User: Which surface does this 73-residue minibinder cover on its target, a DUF402 domain-containing protein from Chloroflexota?

Target: MEHINVIKCNHNGEDVVQYRGELLARGNDWICLIATFEQPDTDLGMVTFRNGDVFTEWFFSDRWYNIFQVQDADDHRLKGWYCNITRPAQIDGDSVRAEDLALDIFVQVNGTIIMLDEDEFAALDLTTGERMAALRAVESIRQQVASREPPFDKVQATGPLGRS

Starting binder: SRFFQFVLMNFKSYIEENSKNNPDFDDEAKDFLELLVYIAESDEEFEEILDALRKVGAKKNIEVAKRLYKEKN

Structure prediction before any mutation:
């Protein structure tokens, strides 16, 4: 069983949170791990993260985002995908480090996309190039959801995708 | 859409900060414009792009935006 250390940094590169996950798979420019939500139950409005929820997490060294698939602690039902807009992850052996840019996207099981913390993102002192990279990352996620690209192939829409 | 409005807000801030320079043809202004036109979902949203450009007098970028929108549709 191989463990990965995840280091979440703020936009200034300062370490904020560190946790461990179990390695599931990796490629040249990405890593996938599994971790358990170890915080008290947290209501985000559109979703509640429960203590024990299973997070399957993809990090990318060539993209300005990650993707966290969330499944319920008890019955493992899909709750949706939480995607952080970050600078590209630095993946080194058993360690993943990424600088968070405040902007987040929640993809609901039905494929609806909700942006989070736009005002915090707008207040960051980013270069124009970084700001554009972050905005294009959001569009990339929107396109992946619309096309049902993995891991969004599990979208469970009851009607045509994109109507809601 | 909310995403369009968010990108438009960022674009407006960018062009207001850089209006004294040549906003018509720097690479970053063009990149913003291409994204905005790409994600615009209606003629009304497209007109909002044109209104932002008019406020800063970016006449050449208005013509670029019109060309991009025509090619998209």

Model: It covers a mostly helical patch, where the target's nonpolar Met115, Phe121, Met132 and Leu135 lie among the charged Glu118, Arg136, Glu139 and Arg142. The binder's first two helices make the contacts. Every residue mentioned with a number above 100 is the target's, and the rest are the binder's. All structures and mutation effects here are inferred from computer predictions, not measured. Each mutant is compared with the template, meaning the best design so far.

User: What does Phe6→Tyr do?

Model: Phe6, on helix 1, rests against the target's Leu103, Met115, Glu118, Phe121 and Leu135. The mutation is predicted to destabilize the complex. Tyrosine hydrogen-bonds to the backbone of Glu118 but loses Leu103, while Phe3 gains contact with Leu135 and Tyr38 with Gln143. Burying a hydroxyl in this largely nonpolar spot may cost more than those gains repay.

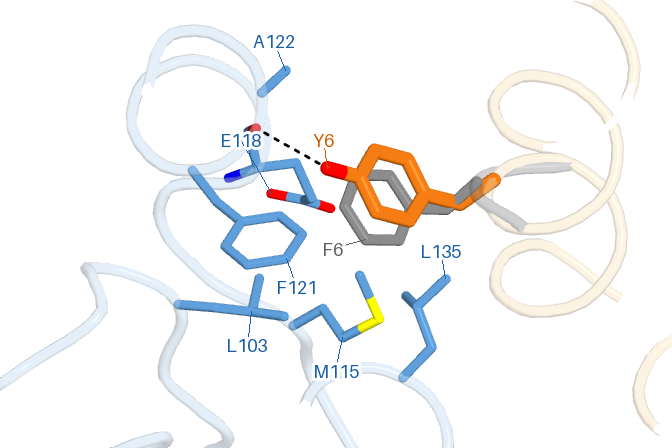
Phe6→Tyr, with the old side chain gray, the new one orange, and target residues including Leu103, Glu118 and Phe121 blue. These views use one predicted model apiece and draw its polar contacts as dashes; the discussion ignores those that don't recur across predictions.

User: What about Tyr14→Lys?

Model: Tyr14, further along helix 1, leans on the target's Thr128. Lysine here is predicted to destabilize the complex. It still reaches Thr128, so the contacts alone do not explain the result.

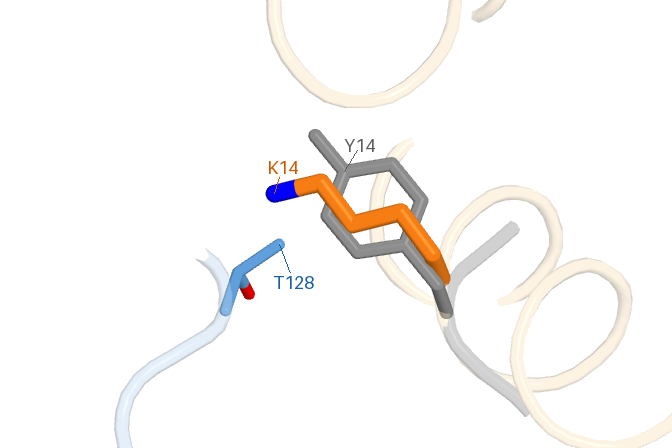
Tyr14→Lys beside the target's Thr128.

User: How does Asp31→Glu fare?

Model: Asp31, on helix 2, forms a salt bridge with the target's Arg136 and also hydrogen-bonds to it through its own backbone. The longer acid is predicted to destabilize the complex. Both interactions survive, leaving no evident cause in the contacts.

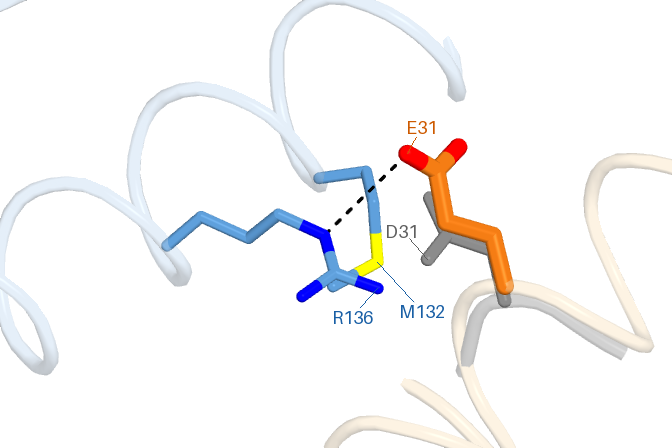
Asp31→Glu with the target's Met132 and Arg136.

User: And Ile39→Tyr?

Model: Ile39, on helix 2, lies against the target's Glu139. This mutation is predicted to destabilize the complex greatly. The mutant cannot be placed reliably on the target, so its contacts are unknown. The aromatic ring may be a poor match for the space isoleucine fills.

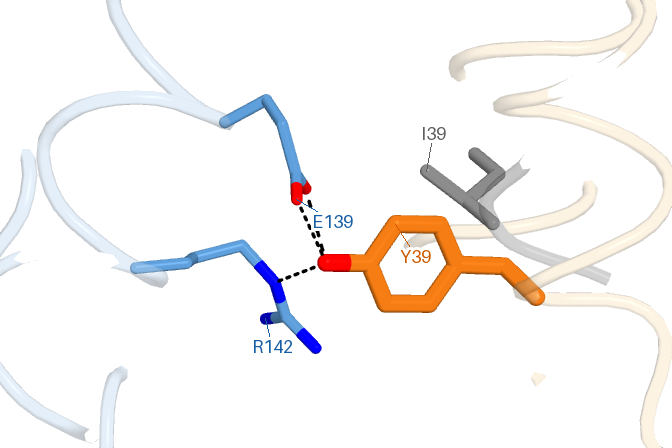
Ile39→Tyr with the target's Glu139 and Arg142.

User: What happens with Phe32→Pro?

Model: Phe32 extends from helix 2 onto the target's Met132 and Leu135. Proline is predicted to destabilize the complex severely. It keeps only Met132, and Glu28 loses Thr128, although Glu34 gains a salt bridge to Arg136. Losing the ring probably weakens the nonpolar packing, and proline, which lacks a backbone amide hydrogen, may also distort the helix.

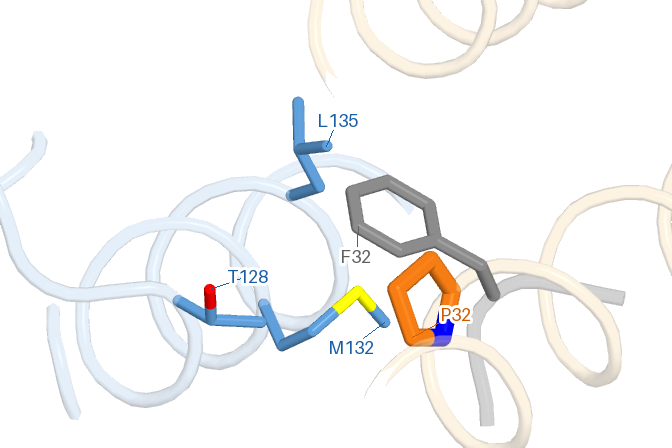
Phe32→Pro with the target's Thr128, Met132 and Leu135.

User: What does Ile39→Ala do?

Model: This shortens the side chain that meets the target's Glu139. It is predicted to destabilize the complex strongly. Alanine makes no lasting contact with the target. Since tyrosine also fares poorly, the position seems to need something close to isoleucine in size and shape.

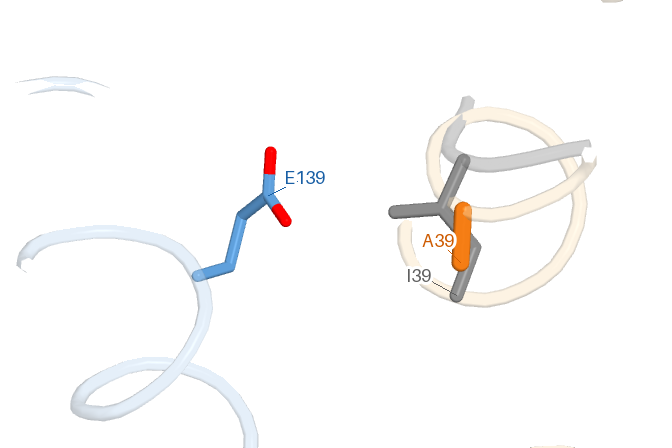
Ile39→Ala beside the target's Glu139.

User: How about Phe32→Leu?

Model: The ring covering the target's Met132 and Leu135 gives way to a smaller, branched side chain. That is predicted to destabilize the complex greatly, and no dependable binding arrangement emerges. Leucine is nonpolar and suits helices, so the loss it shares with proline, the broad aromatic surface, is the likely cause.

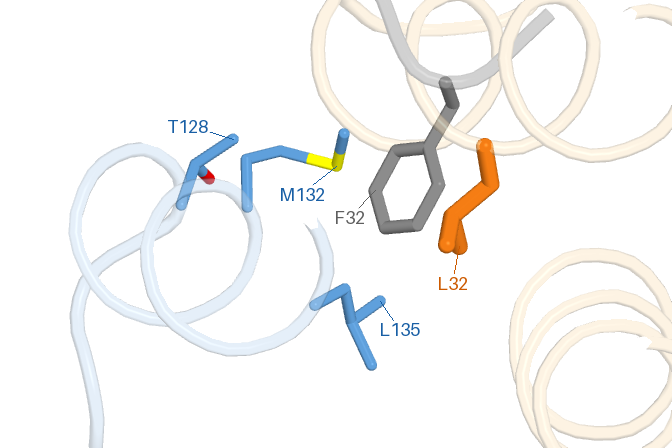
Phe32→Leu with the target's Thr128, Met132 and Leu135.

User: What comes of Asp31→Trp?

Model: The acid paired with the target's Arg136 becomes a bulky aromatic residue. The mutation is predicted to destabilize the complex sharply. The binder's placement is too uncertain to read contacts from, though a large, rigid ring may be hard to accommodate here.

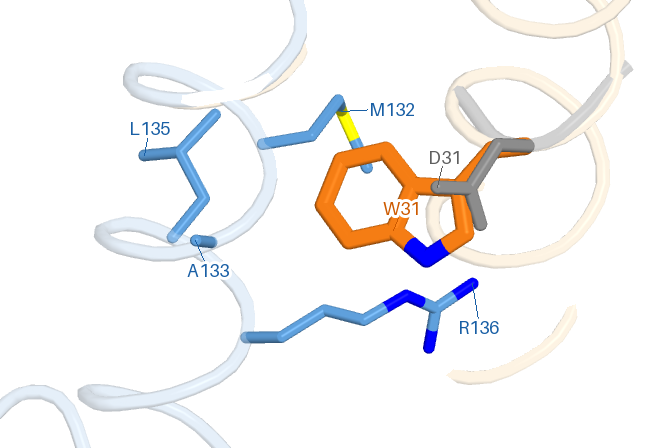
Asp31→Trp laid onto the template's pose, with the target's Met132, Ala133, Leu135 and Arg136.

User: And Asp31→Lys?

Model: This reverses the charge facing the target's Arg136. It is predicted to stabilize the complex, and the mutant becomes the template. The salt bridge disappears while the backbone hydrogen bond stays. The contacts do not explain the gain, but the salt bridge appears dispensable: glutamate retains it and does worse. Lysine's charge might sit better among the binder's own nearby acids, such as Glu28 and Glu34.

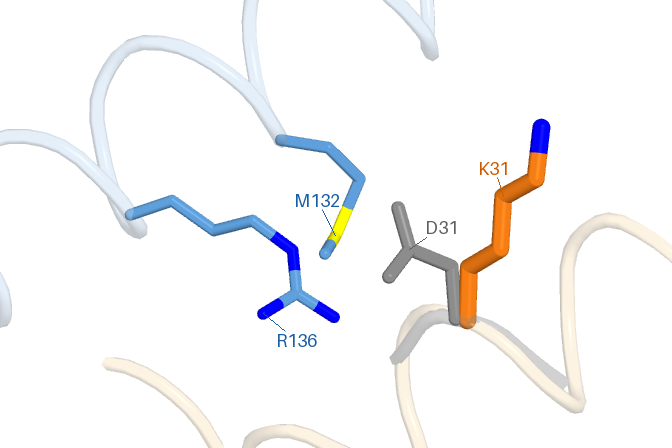
Asp31→Lys with the target's Met132 and Arg136.

User: With Lys31 carried forward, what does Phe6→Leu do?

Model: Phe6 touches the target's Leu103, Met115, Glu118, Phe121 and Leu135. Leucine is predicted to leave the stability of the complex about unchanged, so the template keeps phenylalanine. Leu6 holds all those partners except Phe121. Elsewhere, Arg2 gains Met115 and Phe32 loses Leu135. Taken with the tyrosine mutant, this suggests that nonpolar character matters more here than an aromatic ring.

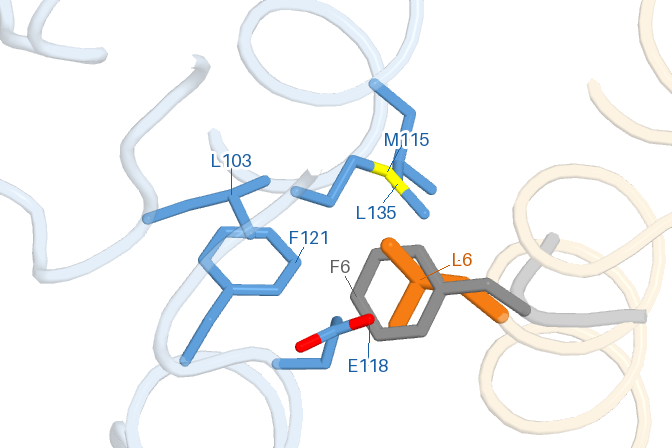
Phe6→Leu among the target's Leu103, Met115, Glu118, Phe121 and Leu135.

User: What about Leu53→Ile?

Model: Leu53 sits on helix 3 and has no persistent contact with the target. The mutation is predicted to destabilize the complex greatly. No reliable pose emerges, so contacts offer no explanation. Isoleucine branches closer to the backbone and might upset the internal packing that supports the binding helices.

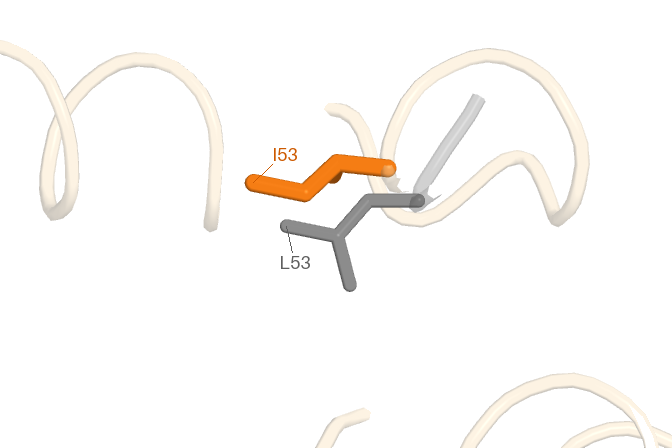
Leu53→Ile, with no target residue near enough to draw.

User: How does Leu35→Lys fare?

Model: Leu35, on helix 2, nestles among the target's Met132, Leu135, Arg136 and Glu139. Lysine is predicted to destabilize the complex severely, leaving the binder's position unresolved. Even with Glu139 nearby, burying a charge against methionine and leucine is probably costly.

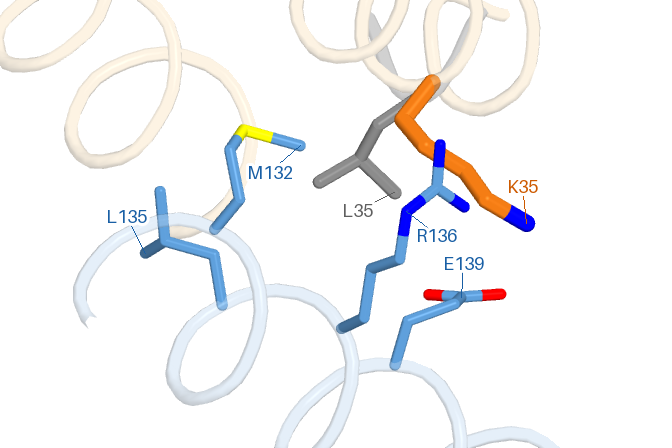
Leu35→Lys laid onto the template's pose, with the target's Met132, Leu135, Arg136 and Glu139.

User: What happens with Glu34→Gln?

Model: Glu34, also on helix 2, only grazes the target's Arg136. The neutral amide is predicted to destabilize the complex strongly. Gln34 has no consistent target contact, but so small a loss hardly explains the effect. The negative charge may help offset the target's Arg136 and the binder's Lys31.

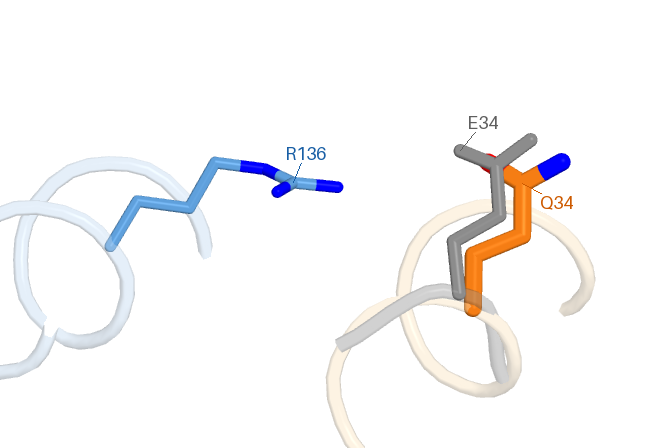
Glu34→Gln beside the target's Arg136.

User: And Leu35→Glu?

Model: An acid now replaces the leucine lying against the target's Met132, Leu135, Arg136 and Glu139. It is predicted to destabilize the complex greatly, with no trustworthy bound arrangement. Because both charges fare badly, the likely need is for a nonpolar side chain, despite the charged neighbors.

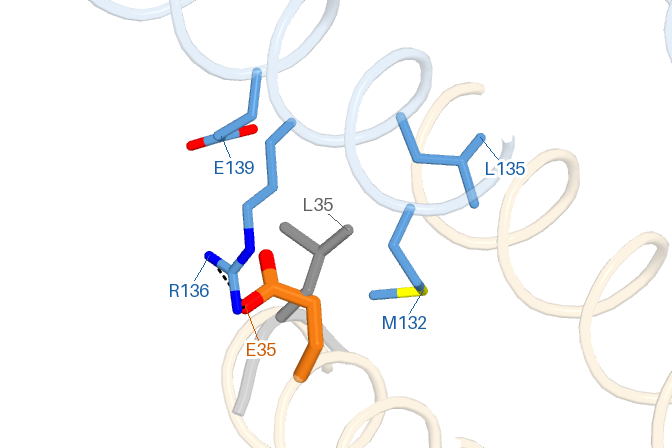
Leu35→Glu with the target's Met132, Leu135, Arg136 and Glu139.

User: What does Phe3→Val do?

Model: Phe3, early in helix 1, spans the target's Met115, Val138, Glu139 and Arg142. Valine is predicted to destabilize the complex sharply. It reaches only Val138 and Arg142. The hydrogen bonds from Asn10 to Arg131 and from Lys31 to Arg136 vanish, as does Leu35's contact with Glu139, while Glu41 gains a salt bridge to Arg142. Such scattered changes suggest that the large ring helps seat the whole binder.

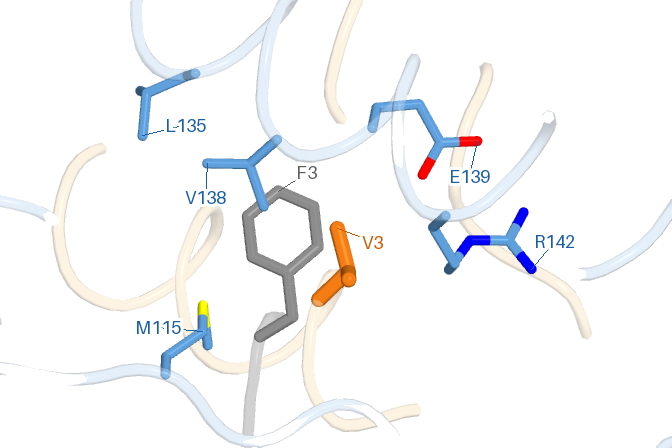
Phe3→Val with target residues including Met115, Val138, Glu139 and Arg142.

User: How about Glu28→Gly?

Model: Glu28, on helix 2, rests on the target's Thr128. Glycine is predicted to destabilize the complex strongly. That contact goes, along with the same Asn10, Lys31 and Leu35 interactions lost in the valine mutant. Both the missing side chain and glycine's tendency to loosen helices could contribute.

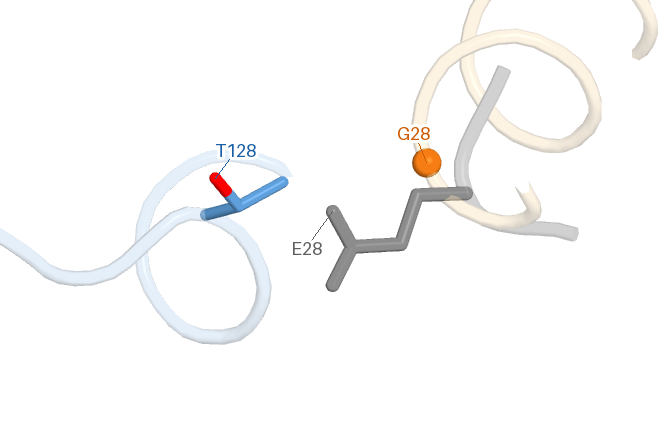
Glu28→Gly beside the target's Thr128.

User: What comes of Asn10→Leu?

Model: In the template, Asn10 on helix 1 touches the target's Arg131 and Leu135 and hydrogen-bonds to Arg131. The mutation is predicted to stabilize the complex, and this mutant becomes the template. Leucine gives up Arg131, keeps Leu135 and reaches Ala122. Elsewhere, Phe3 gains Leu135, Tyr38 gains Gln143, and Glu28 hydrogen-bonds to Thr128. Phe6 loses Leu103, Tyr14 loses Thr128, and Lys31 loses its backbone bond to Arg136. Leucine probably matches the nonpolar surface of Ala122 and Leu135 better than an amide does.

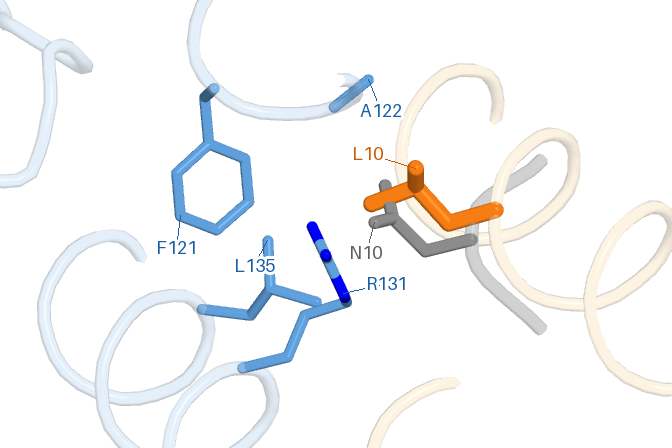
Asn10→Leu with the target's Phe121, Ala122, Arg131 and Leu135.

User: Which design is best overall?

Model: It is the one carrying Asp31→Lys and Asn10→Leu, which together are predicted to stabilize the complex greatly relative to the start. Its interface is modelled with confidence, although whether it really binds is unknown.

Final binder: SRFFQFVLMLFKSYIEENSKNNPDFDDEAKKFLELLVYIAESDEEFEEILDALRKVGAKKNIEVAKRLYKEKN

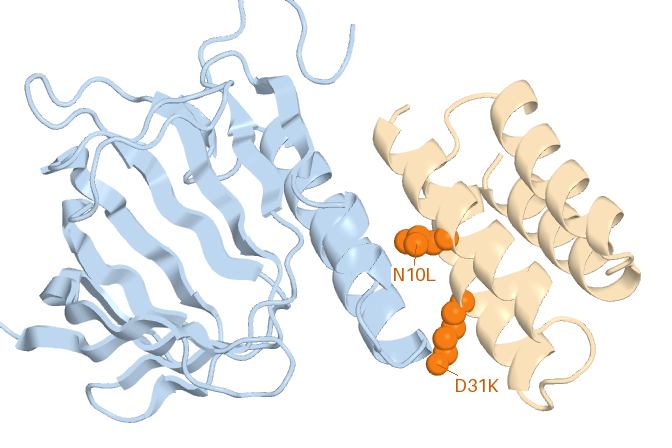
The final complex, with the target pale blue, the binder pale orange, and the binder's Leu10 and Lys31 side chains as orange spheres.

User: What does this target want from a binder?

Model: The predictions favor a nonpolar face centered on the target's Leu135, which the binder's Phe3, Phe6, Val7, Leu10 and Leu35 all touch. They favor phenylalanine at positions 3 and 32, the latter over Met132, leucine at 10 and 35, and isoleucine at 39 against Glu139. Position 6 accepts phenylalanine or leucine. Around that face, Glu28 hydrogen-bonds to Thr128 and Tyr38 to Gln143, though Tyr38, like Val7, is untested. Lysine is preferred at 31 over either acid or tryptophan.

They disfavor a charge at 35, a hydroxyl at 6, smaller side chains at 3 or 32, and a much larger or smaller one at 39. They also argue against glycine at 28 and lysine at 14, and for keeping Glu34 and Leu53, which appear to matter despite little or no contact with the target.